Nanobody variants against gas vesicle protein GvpG

The target was gas vesicle protein GvpG from Flavobacterium.

Target sequence: MVKTQLQEVFGKLSPYVKNRVMPVIDILLERAEDLDSMNRKDNVDYYEDELESIMKEVRKIKYIEDQWQIMNAKLKNN

Starting nanobody, numbered sequentially along the chain: ELQLVESGGGLVQAGGSLTVSCAASGFIISLIFMGWSRQAPGKERELVAGIDPHGKTSYADTVKGRFTISRDNAKNTLYLQMNSLKPEDTAMYYCARGRLTGSRGNYRILYWGQGTQVTVSG

Here is the predicted structure of the unmutated complex.
């Protein structure tokens, strides 16, 4: 299930980032739930397009987390 | 707070053009299905245009070629450009948020705003 996989990814986010992007997370989980409920056989092209669209947003969130980790490491060294 | 606020309606002569806007707050419109519905007096509400998270647009046959839905993601604002307006386009126009149900093109409307009146004379 796409939703479950996203919940695992989002569960690994730092609390700071998770708080800032929670509205986006909620939307993506909603879209993943709808995707998981779709009749895939009749909607193959749309399923793949929607999954890629969701994953693009997940990658943006991961980028934000990576930047937070870099900034947090710099603050600890100063 | 989730809010949809429509504006830009007014009186326009047949053949004219008008753009209506919908300012959204409390959610990110580029990540969900958004649409424009309209309701004329004594008629049922009709979805006339939609845009999905992919940027793919759809239109009712009655407005195809005349109306253009678009969004400005930086302003979190949805637009409907209406050209070649006819008296039949007279209606209250509502901005709407939807959710996919079962397959592409099947959306359930979750929220809509208070609407903006478009009146086409002539």
């Amino acid at each position: 299930m796409v939703k479950t996989q996203l919940q695992e990814v989002f569960g690994k986010l730092s609390p700071y980032v998770k708080n800032r992007v929670m509205p986006v997370i909620d939307i993506l989980l909603e879209r993943a739930e709808d995707l998981d409920s779709m009749n895939r056989k009749d909607n193959v092209d749309y399923y793949e397009d929607e999954l890629e669209s969701i994953m693009k947003e997940v990658r943006k969130i991961k980028y934000i987390e990576d930047q937070w980790q870099i900034m947090n490491a710099k603050l600890k060294n100063n | 707070e989730l809010q949809l606020v429509e504006s830009g309606g007014g009186l326009v002569q047949a053949g004219g053009s008008l753009t209506v806007s919908c300012a959204a707050s409390g959610f990110i419109i580029s990540l969900i299905f958004m649409g424009w519905s309209r309701q004329a007096p004594g008629k049922e509400r009709e979805l006339v245009a939609g845009i999905d998270p992919h940027g793919k647009t759809s239109y009712a046959d009655t407005v195809k070629g005349r109306f253009t839905i678009s969004r400005d993601n930086a302003k979190n604002t949805l637009y409907l450009q209406m050209n070649s307006l006819k008296p039949e386009d007279t209606a209250m126009y509502y901005c709407a948020r939807g959710r996919l149900t079962g397959s592409r093109g099947n959306y359930r409307i979750l929220y809509w705003g208070q609407g903006t009146q478009v009146t086409v004379s002539g």

All structures and outcomes described here were predicted by a model, and none was measured in an experiment.

Variant 1 carried I32T in CDR1 and ranked far lower than the starting design. The binder's Ile32 had rested against target Ile27. With the smaller, more polar threonine in this sequence, the model could not place the nanobody reliably, leaving no new contacts to interpret. The starting sequence remained the working design.

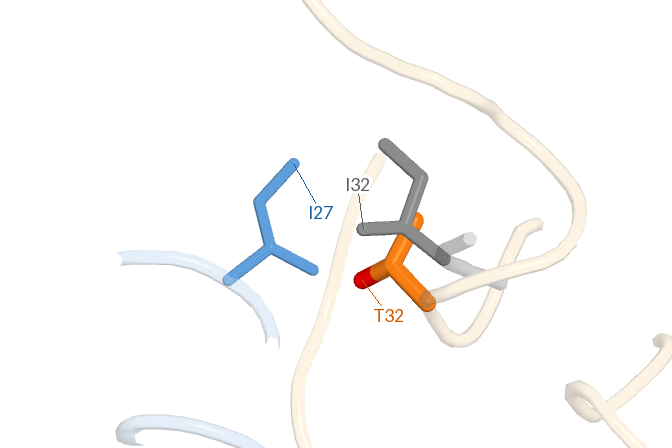
The I32T edit beside target Ile27, with the old side chain in gray, the new one in orange and the target residue in blue. Throughout, dashed lines are the polar contacts of just the one model drawn; the text goes by what most predictions agree on, which may be fewer bonds.

With S103P in CDR3, predicted affinity was lower, and the edit was dropped. Ser103 had only grazed target Asn43, and the proline variant had no dependable binding arrangement. Proline restricts the backbone and removes its amide hydrogen, so an altered loop shape may have mattered more than that faint contact.

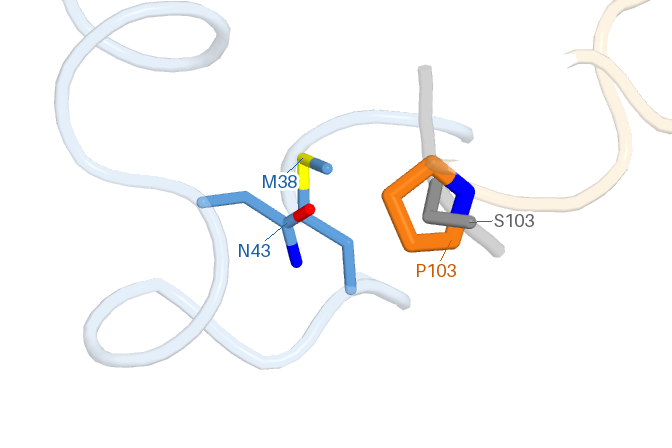
The S103P edit with target Met38 and Asn43.

The CDR1 edit I28P ranked higher and became part of the working design. Isoleucine and proline both made marginal contact with target Val24 and Ile27, while elsewhere the binder's Arg99 lost its salt bridge to target Glu30. These contacts did not explain the gain. One possibility is that proline held CDR1 in a shape suited to the target helix.

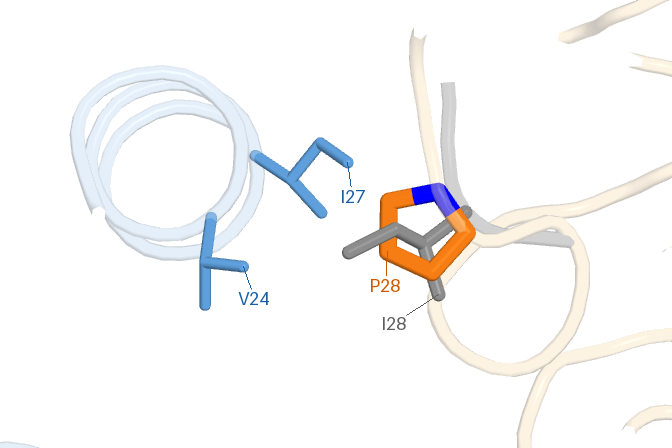
The I28P edit near target Val24 and Ile27.

R104N, in CDR3, sent computed binding down. Arg104 had lain against target Tyr46, whereas asparagine kept no consistent contact with the target, probably because its short amide side chain offered the aromatic ring little surface. The salt bridge from binder Arg99 to target Glu30 returned without making up the difference, and Arg104 stayed.

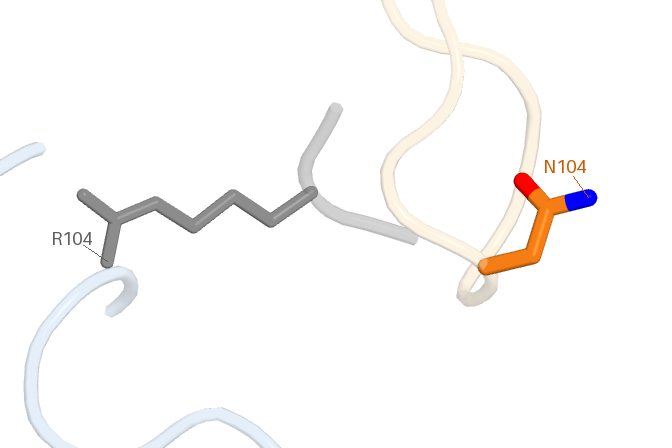
The R104N edit, with the old binder superimposed on the new pose.

Variant 5 introduced L31G in CDR1, and predicted affinity was far lower. The binder's Leu31 had packed against target Val24, Ile27 and Glu57 and made a backbone hydrogen bond to target Arg31. No trustworthy complex emerged with glycine, which plausibly both uncovered the nonpolar patch and loosened the loop. Leucine was retained.

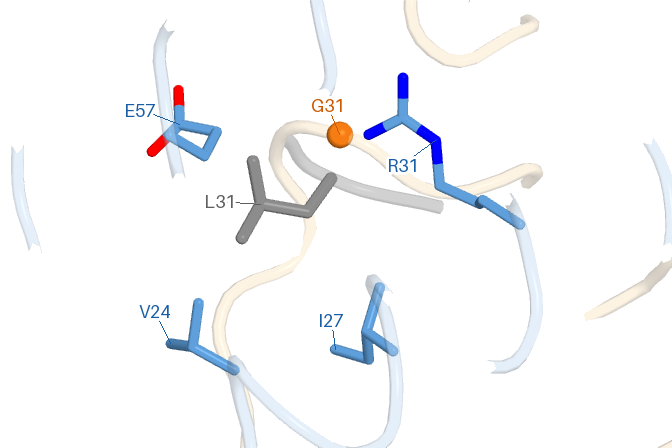
The L31G variant laid onto the earlier pose, with target Val24, Ile27, Arg31 and Glu57.

P28R ranked far below the working design and was discarded. The binder's Pro28 had sat at the edge of target Val24 and Ile27, and with arginine the nanobody's placement became uncertain. A long, charged side chain may have been a poor neighbor for these hydrophobic residues, and any backbone restraint from proline was gone too.

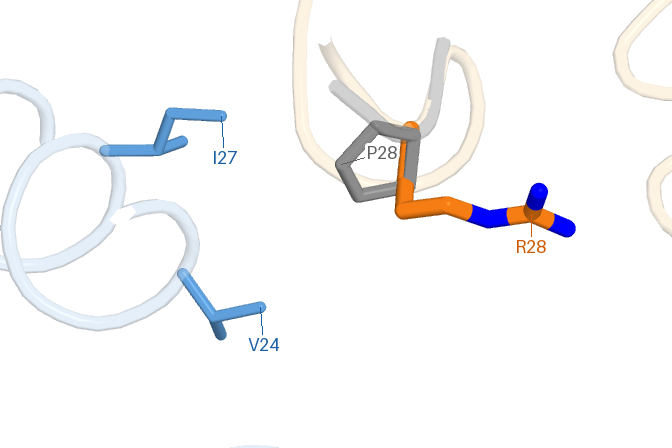
The P28R edit alongside target Val24 and Ile27.

For I32Y, computed binding went down sharply, so the edit was not kept. Binder Ile32 had contacted target Ile27, but the tyrosine variant gave no reliable complex to inspect. The large aromatic ring may have needed more room than was available against the helix.

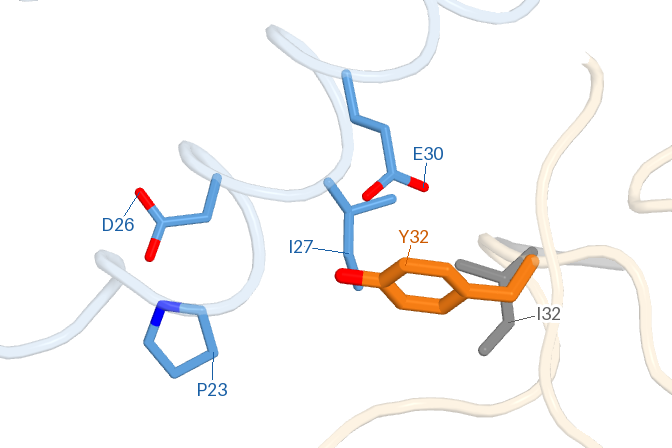
The I32Y variant overlaid on the earlier pose, with target Pro23, Asp26, Ile27 and Glu30.

Variant 8, R104Q, ranked lower and left the working design unchanged. In place of arginine's packing against target Tyr46, glutamine merely brushed target Asp42 and Asn43. Both amide side chains tried here had given up the tyrosine contact, which suggested that it was worth having, although both had also removed a positive charge.

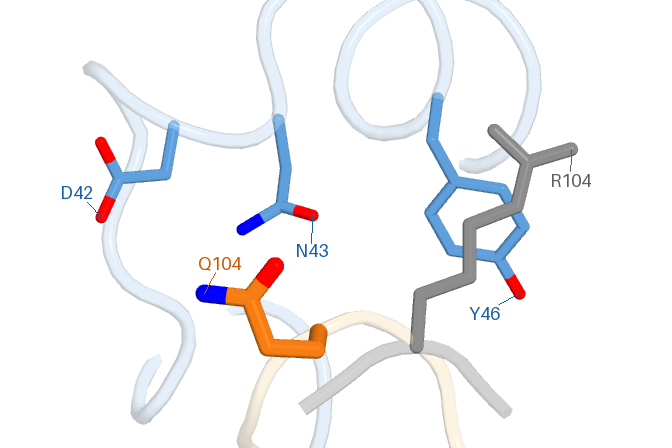
The R104Q edit with target Asp42, Asn43 and Tyr46.

L31H made predicted affinity much lower and was set aside. Where the binder's leucine had fitted against target Val24, Ile27 and Glu57, with a backbone hydrogen bond to target Arg31, histidine left the binding mode unresolved. Bulk alone seemed insufficient, since a flat, polar ring is a poor imitation of a branched hydrocarbon.

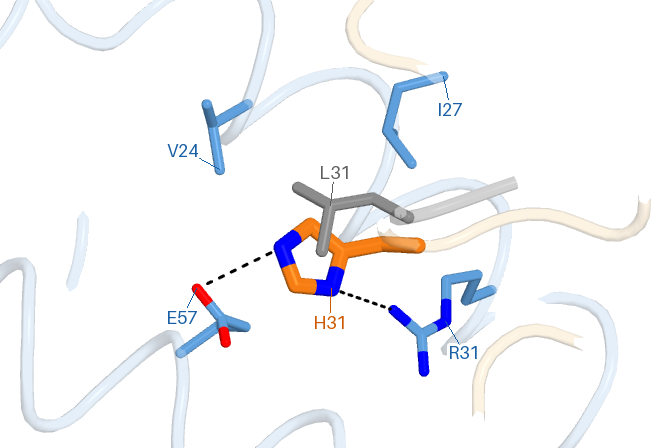
The L31H edit among target Val24, Ile27, Arg31 and Glu57.

Variant 10 applied I32T to the working design containing Pro28, and it ranked far higher. The edit was carried forward. Thr32 packed against target Ile27 as isoleucine had, while binder Leu31 stopped packing against that residue, so the contacts offered no clear reason for the gain. The same edit had ranked far lower in the starting sequence, which differed only at position 28. Its predicted effect therefore depended on that neighbor, perhaps because proline set the loop in a shape that suited a smaller branched side chain.

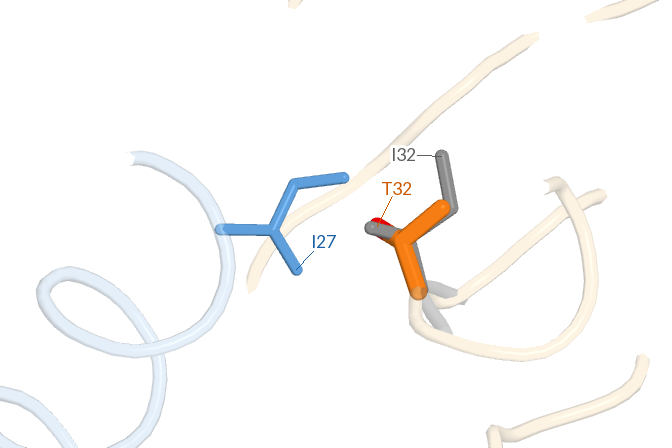
The I32T edit next to target Ile27.

With F27W in CDR1, computed binding went down. Both the binder's Phe27 and its tryptophan replacement leaned on target Ile27. Elsewhere, binder Leu31 regained contact with target Ile27, and binder Leu100 lost its packing against target Asp34. The larger ring may have shifted how the nanobody sat without finding a new partner. Phenylalanine stayed in place.

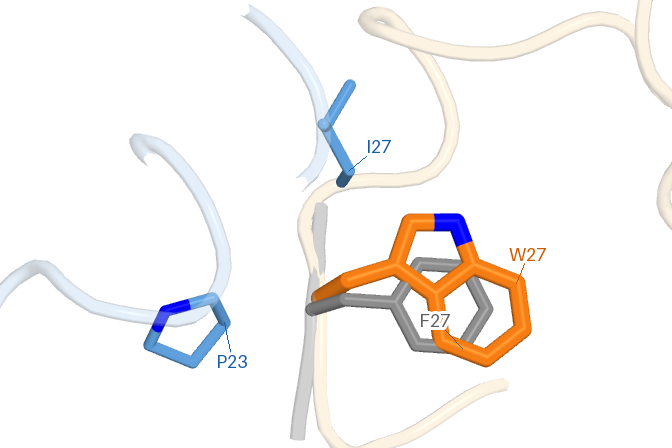
The F27W edit with target Pro23 and Ile27.

The CDR3 edit R99P ranked far lower and was rejected. Arg99 had lain along target Glu30 and Asp34 and formed salt bridges with Glu33 and Asp34. Proline only skimmed Glu30 and Asp34, with no charge to offer this acidic stretch of helix, which probably accounted for much of the drop. Binder Leu100 also came away from target Asp34, while Leu31 picked up target Ile27.

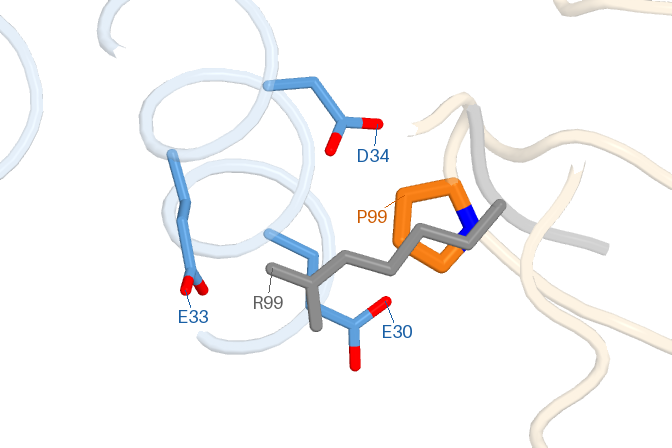
The R99P edit facing target Glu30, Glu33 and Asp34.

With R104P, predicted affinity was higher, and the edit joined I28P and I32T in the working design. Pro104 preserved the packing against target Tyr46 and added packing against target Asn43. A positive charge thus appeared unnecessary here. Taken with the asparagine and glutamine variants, this pointed to contact with Tyr46 as the useful feature, which proline's compact nonpolar ring could supply.

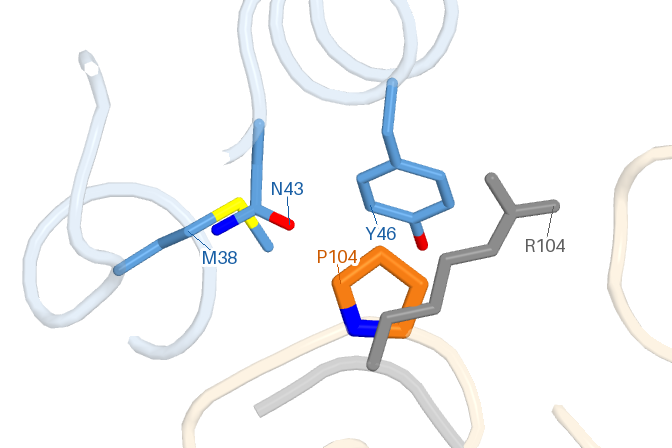
The R104P edit near target Met38, Asn43 and Tyr46.

Variant 14 carried R99G, and computed binding fell steeply. Arginine's salt bridges to target Glu33 and Asp34 and its packing along the helix gave way to a glancing contact with Asp34. That aspartate gained a backbone hydrogen bond from binder Leu100 and a salt bridge from binder Arg108, but these did not compensate. Since rigid proline and flexible glycine both fared badly, the missing arginine side chain was the likely common cause. Arg99 was kept.

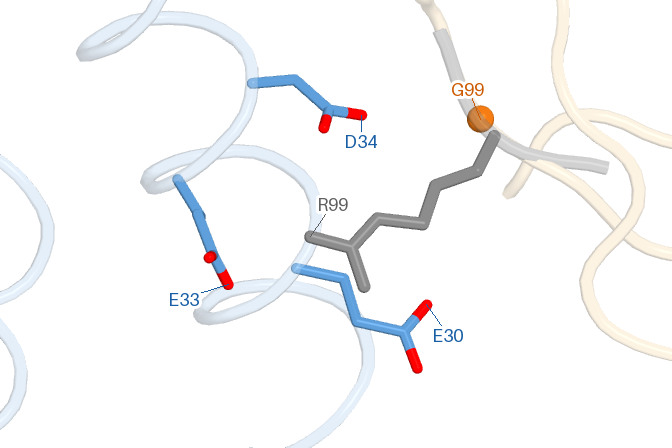
The R99G edit with target Glu30, Glu33 and Asp34.

L31R ranked far lower and was not adopted. In the working design, Leu31 contacted target Val24 and Glu57 and retained its backbone hydrogen bond to target Arg31. The arginine variant could not be positioned with confidence. Although Glu57 offered a possible charge partner, the new side chain would also have been close to hydrophobic Val24 and the target's own Arg31, probably an unfavorable setting for a positive charge.

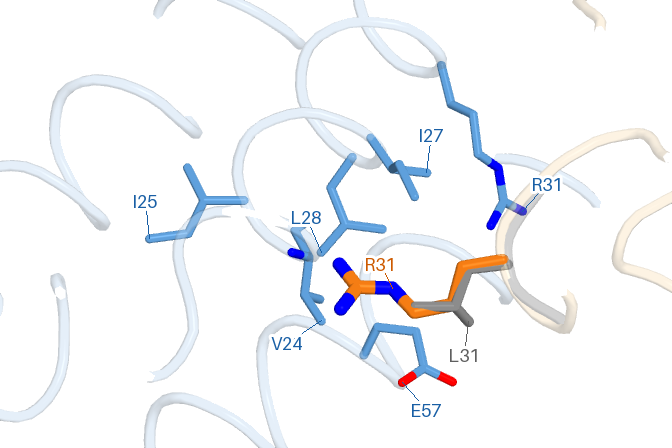
The L31R variant placed on the earlier pose, with target residues including Val24, Ile27, Arg31 and Glu57.

For L100Y in CDR3, predicted affinity was lower, and leucine remained. Leu100 had packed against target Asp34 and Tyr46. The new tyrosine kept the Tyr46 contact but exchanged Asp34 for Met38, in a target loop. The longer aromatic side chain may have fitted less well between the helical residues.

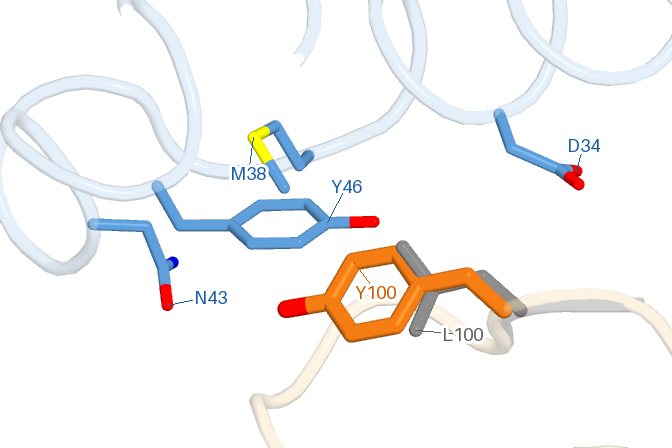
The L100Y edit among target Asp34, Met38, Asn43 and Tyr46.

L31N brought computed binding down by a large margin and was dropped. Leucine had supplied packing against target Val24 and Glu57 along with the backbone hydrogen bond to target Arg31, whereas asparagine yielded no credible bound structure. Asparagine is broadly similar to leucine in shape but polar, which strengthened the inference that this position needed hydrophobic surface.

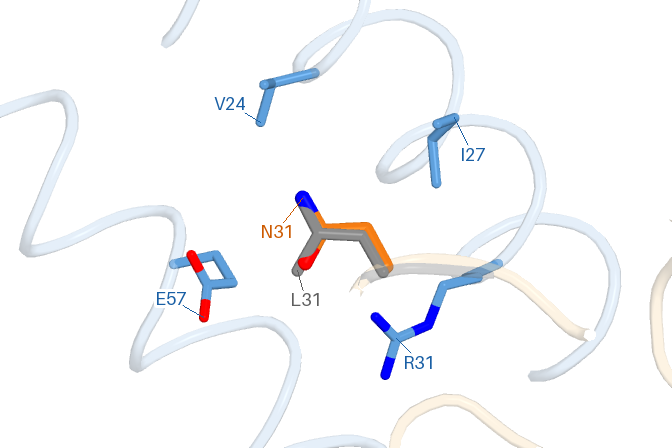
The L31N variant superimposed on the earlier pose, with target Val24, Ile27, Arg31 and Glu57.

Variant 18, L110T in CDR3, ranked about level with the working design and did not replace it. Leu110 had scarcely reached target Glu30, and threonine had no persistent target contact. Binder Leu31 and Arg97 gained packing against target Ile27, while Leu100 lost it against target Asp34. Position 110 appeared peripheral, and the shifts elsewhere were either minor or offset each other.

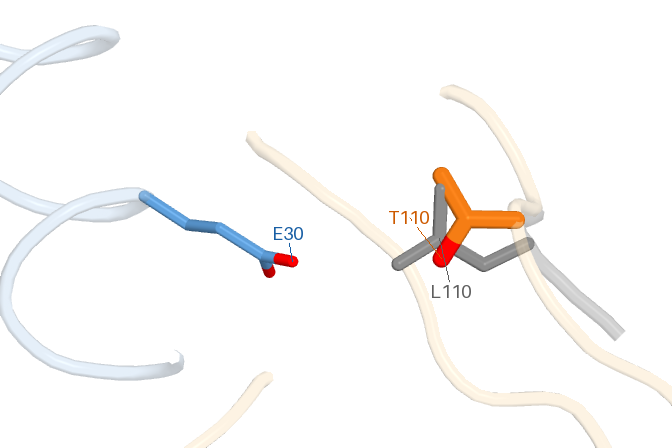
The L110T edit beside target Glu30.

G26E, in CDR1, left predicted affinity essentially unchanged, and glycine was retained. Both residues made only slight contact with target Pro23. The position seemed to lie at the rim of the interface, where an added acidic side chain found neither a partner nor an obstacle.

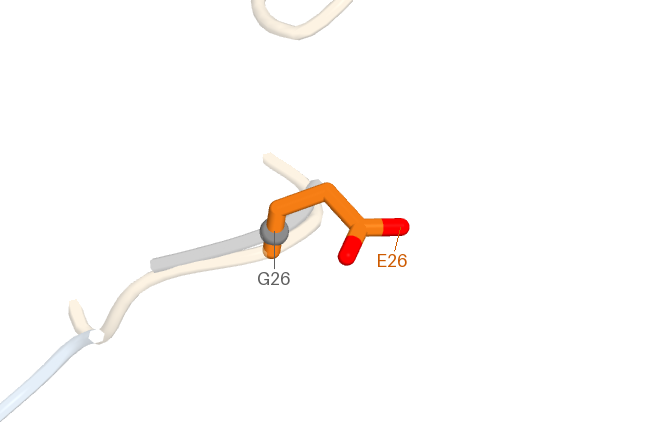
A close view of the G26E edit on the binder.

The best design overall was variant 13, which combined I28P, I32T and R104P. It ranked far higher than the starting nanobody, and its interface was predicted with confidence.

Final sequence: ELQLVESGGGLVQAGGSLTVSCAASGFPISLTFMGWSRQAPGKERELVAGIDPHGKTSYADTVKGRFTISRDNAKNTLYLQMNSLKPEDTAMYYCARGRLTGSPGNYRILYWGQGTQVTVSG

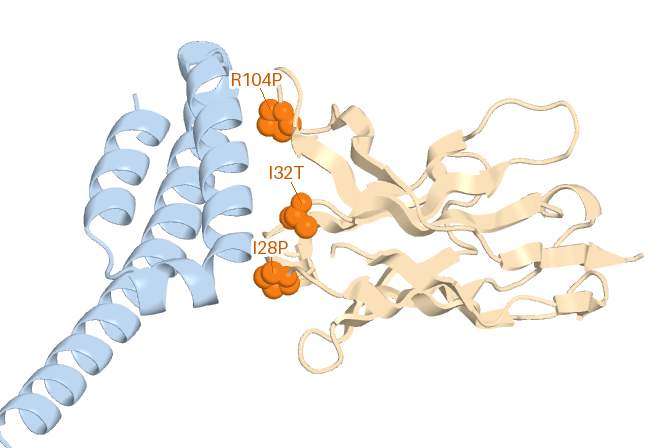
The whole final complex, with the target in pale blue, the binder in pale orange and the side chains that differ from the start as orange spheres.

Against the target's hydrophobic Val24 and Ile27, the predictions favored a closely fitted, mostly nonpolar CDR1. Binder Leu31 contacted target Val24 and Glu57 and made a backbone hydrogen bond to target Arg31, and every replacement tried ranked far lower. Around it, the preferred binder residues were Pro28 against Val24, and Phe27 and Thr32 against Ile27, with threonine favored only once Pro28 was present.

At the target's acidic Glu30, Glu33 and Asp34, the predictions favored long, positive side chains. Binder Arg99 paired with Glu33 and Asp34, and Arg97 with Glu30. In CDR2, Pro53 rested on target Arg31, while His54 contacted target Asp49 and hydrogen-bonded to Glu50. Arg97, Pro53 and His54 were never edited, so their importance was suggested by modelled contacts alone. Around target Tyr46, the favored partners were the nonpolar Leu100 and Pro104.

The binder changes to avoid, according to the predictions, were glycine or polar and charged residues at 31, arginine at 28, larger aromatics at 27, 32 and 100, loss of arginine at 99, and amide side chains at 104. Proline's value depended on its site, ranking higher at 28 and 104 but lower at 103 and far lower at 99. Positions 26 and 110 each tolerated the one substitution tried, with no predicted benefit.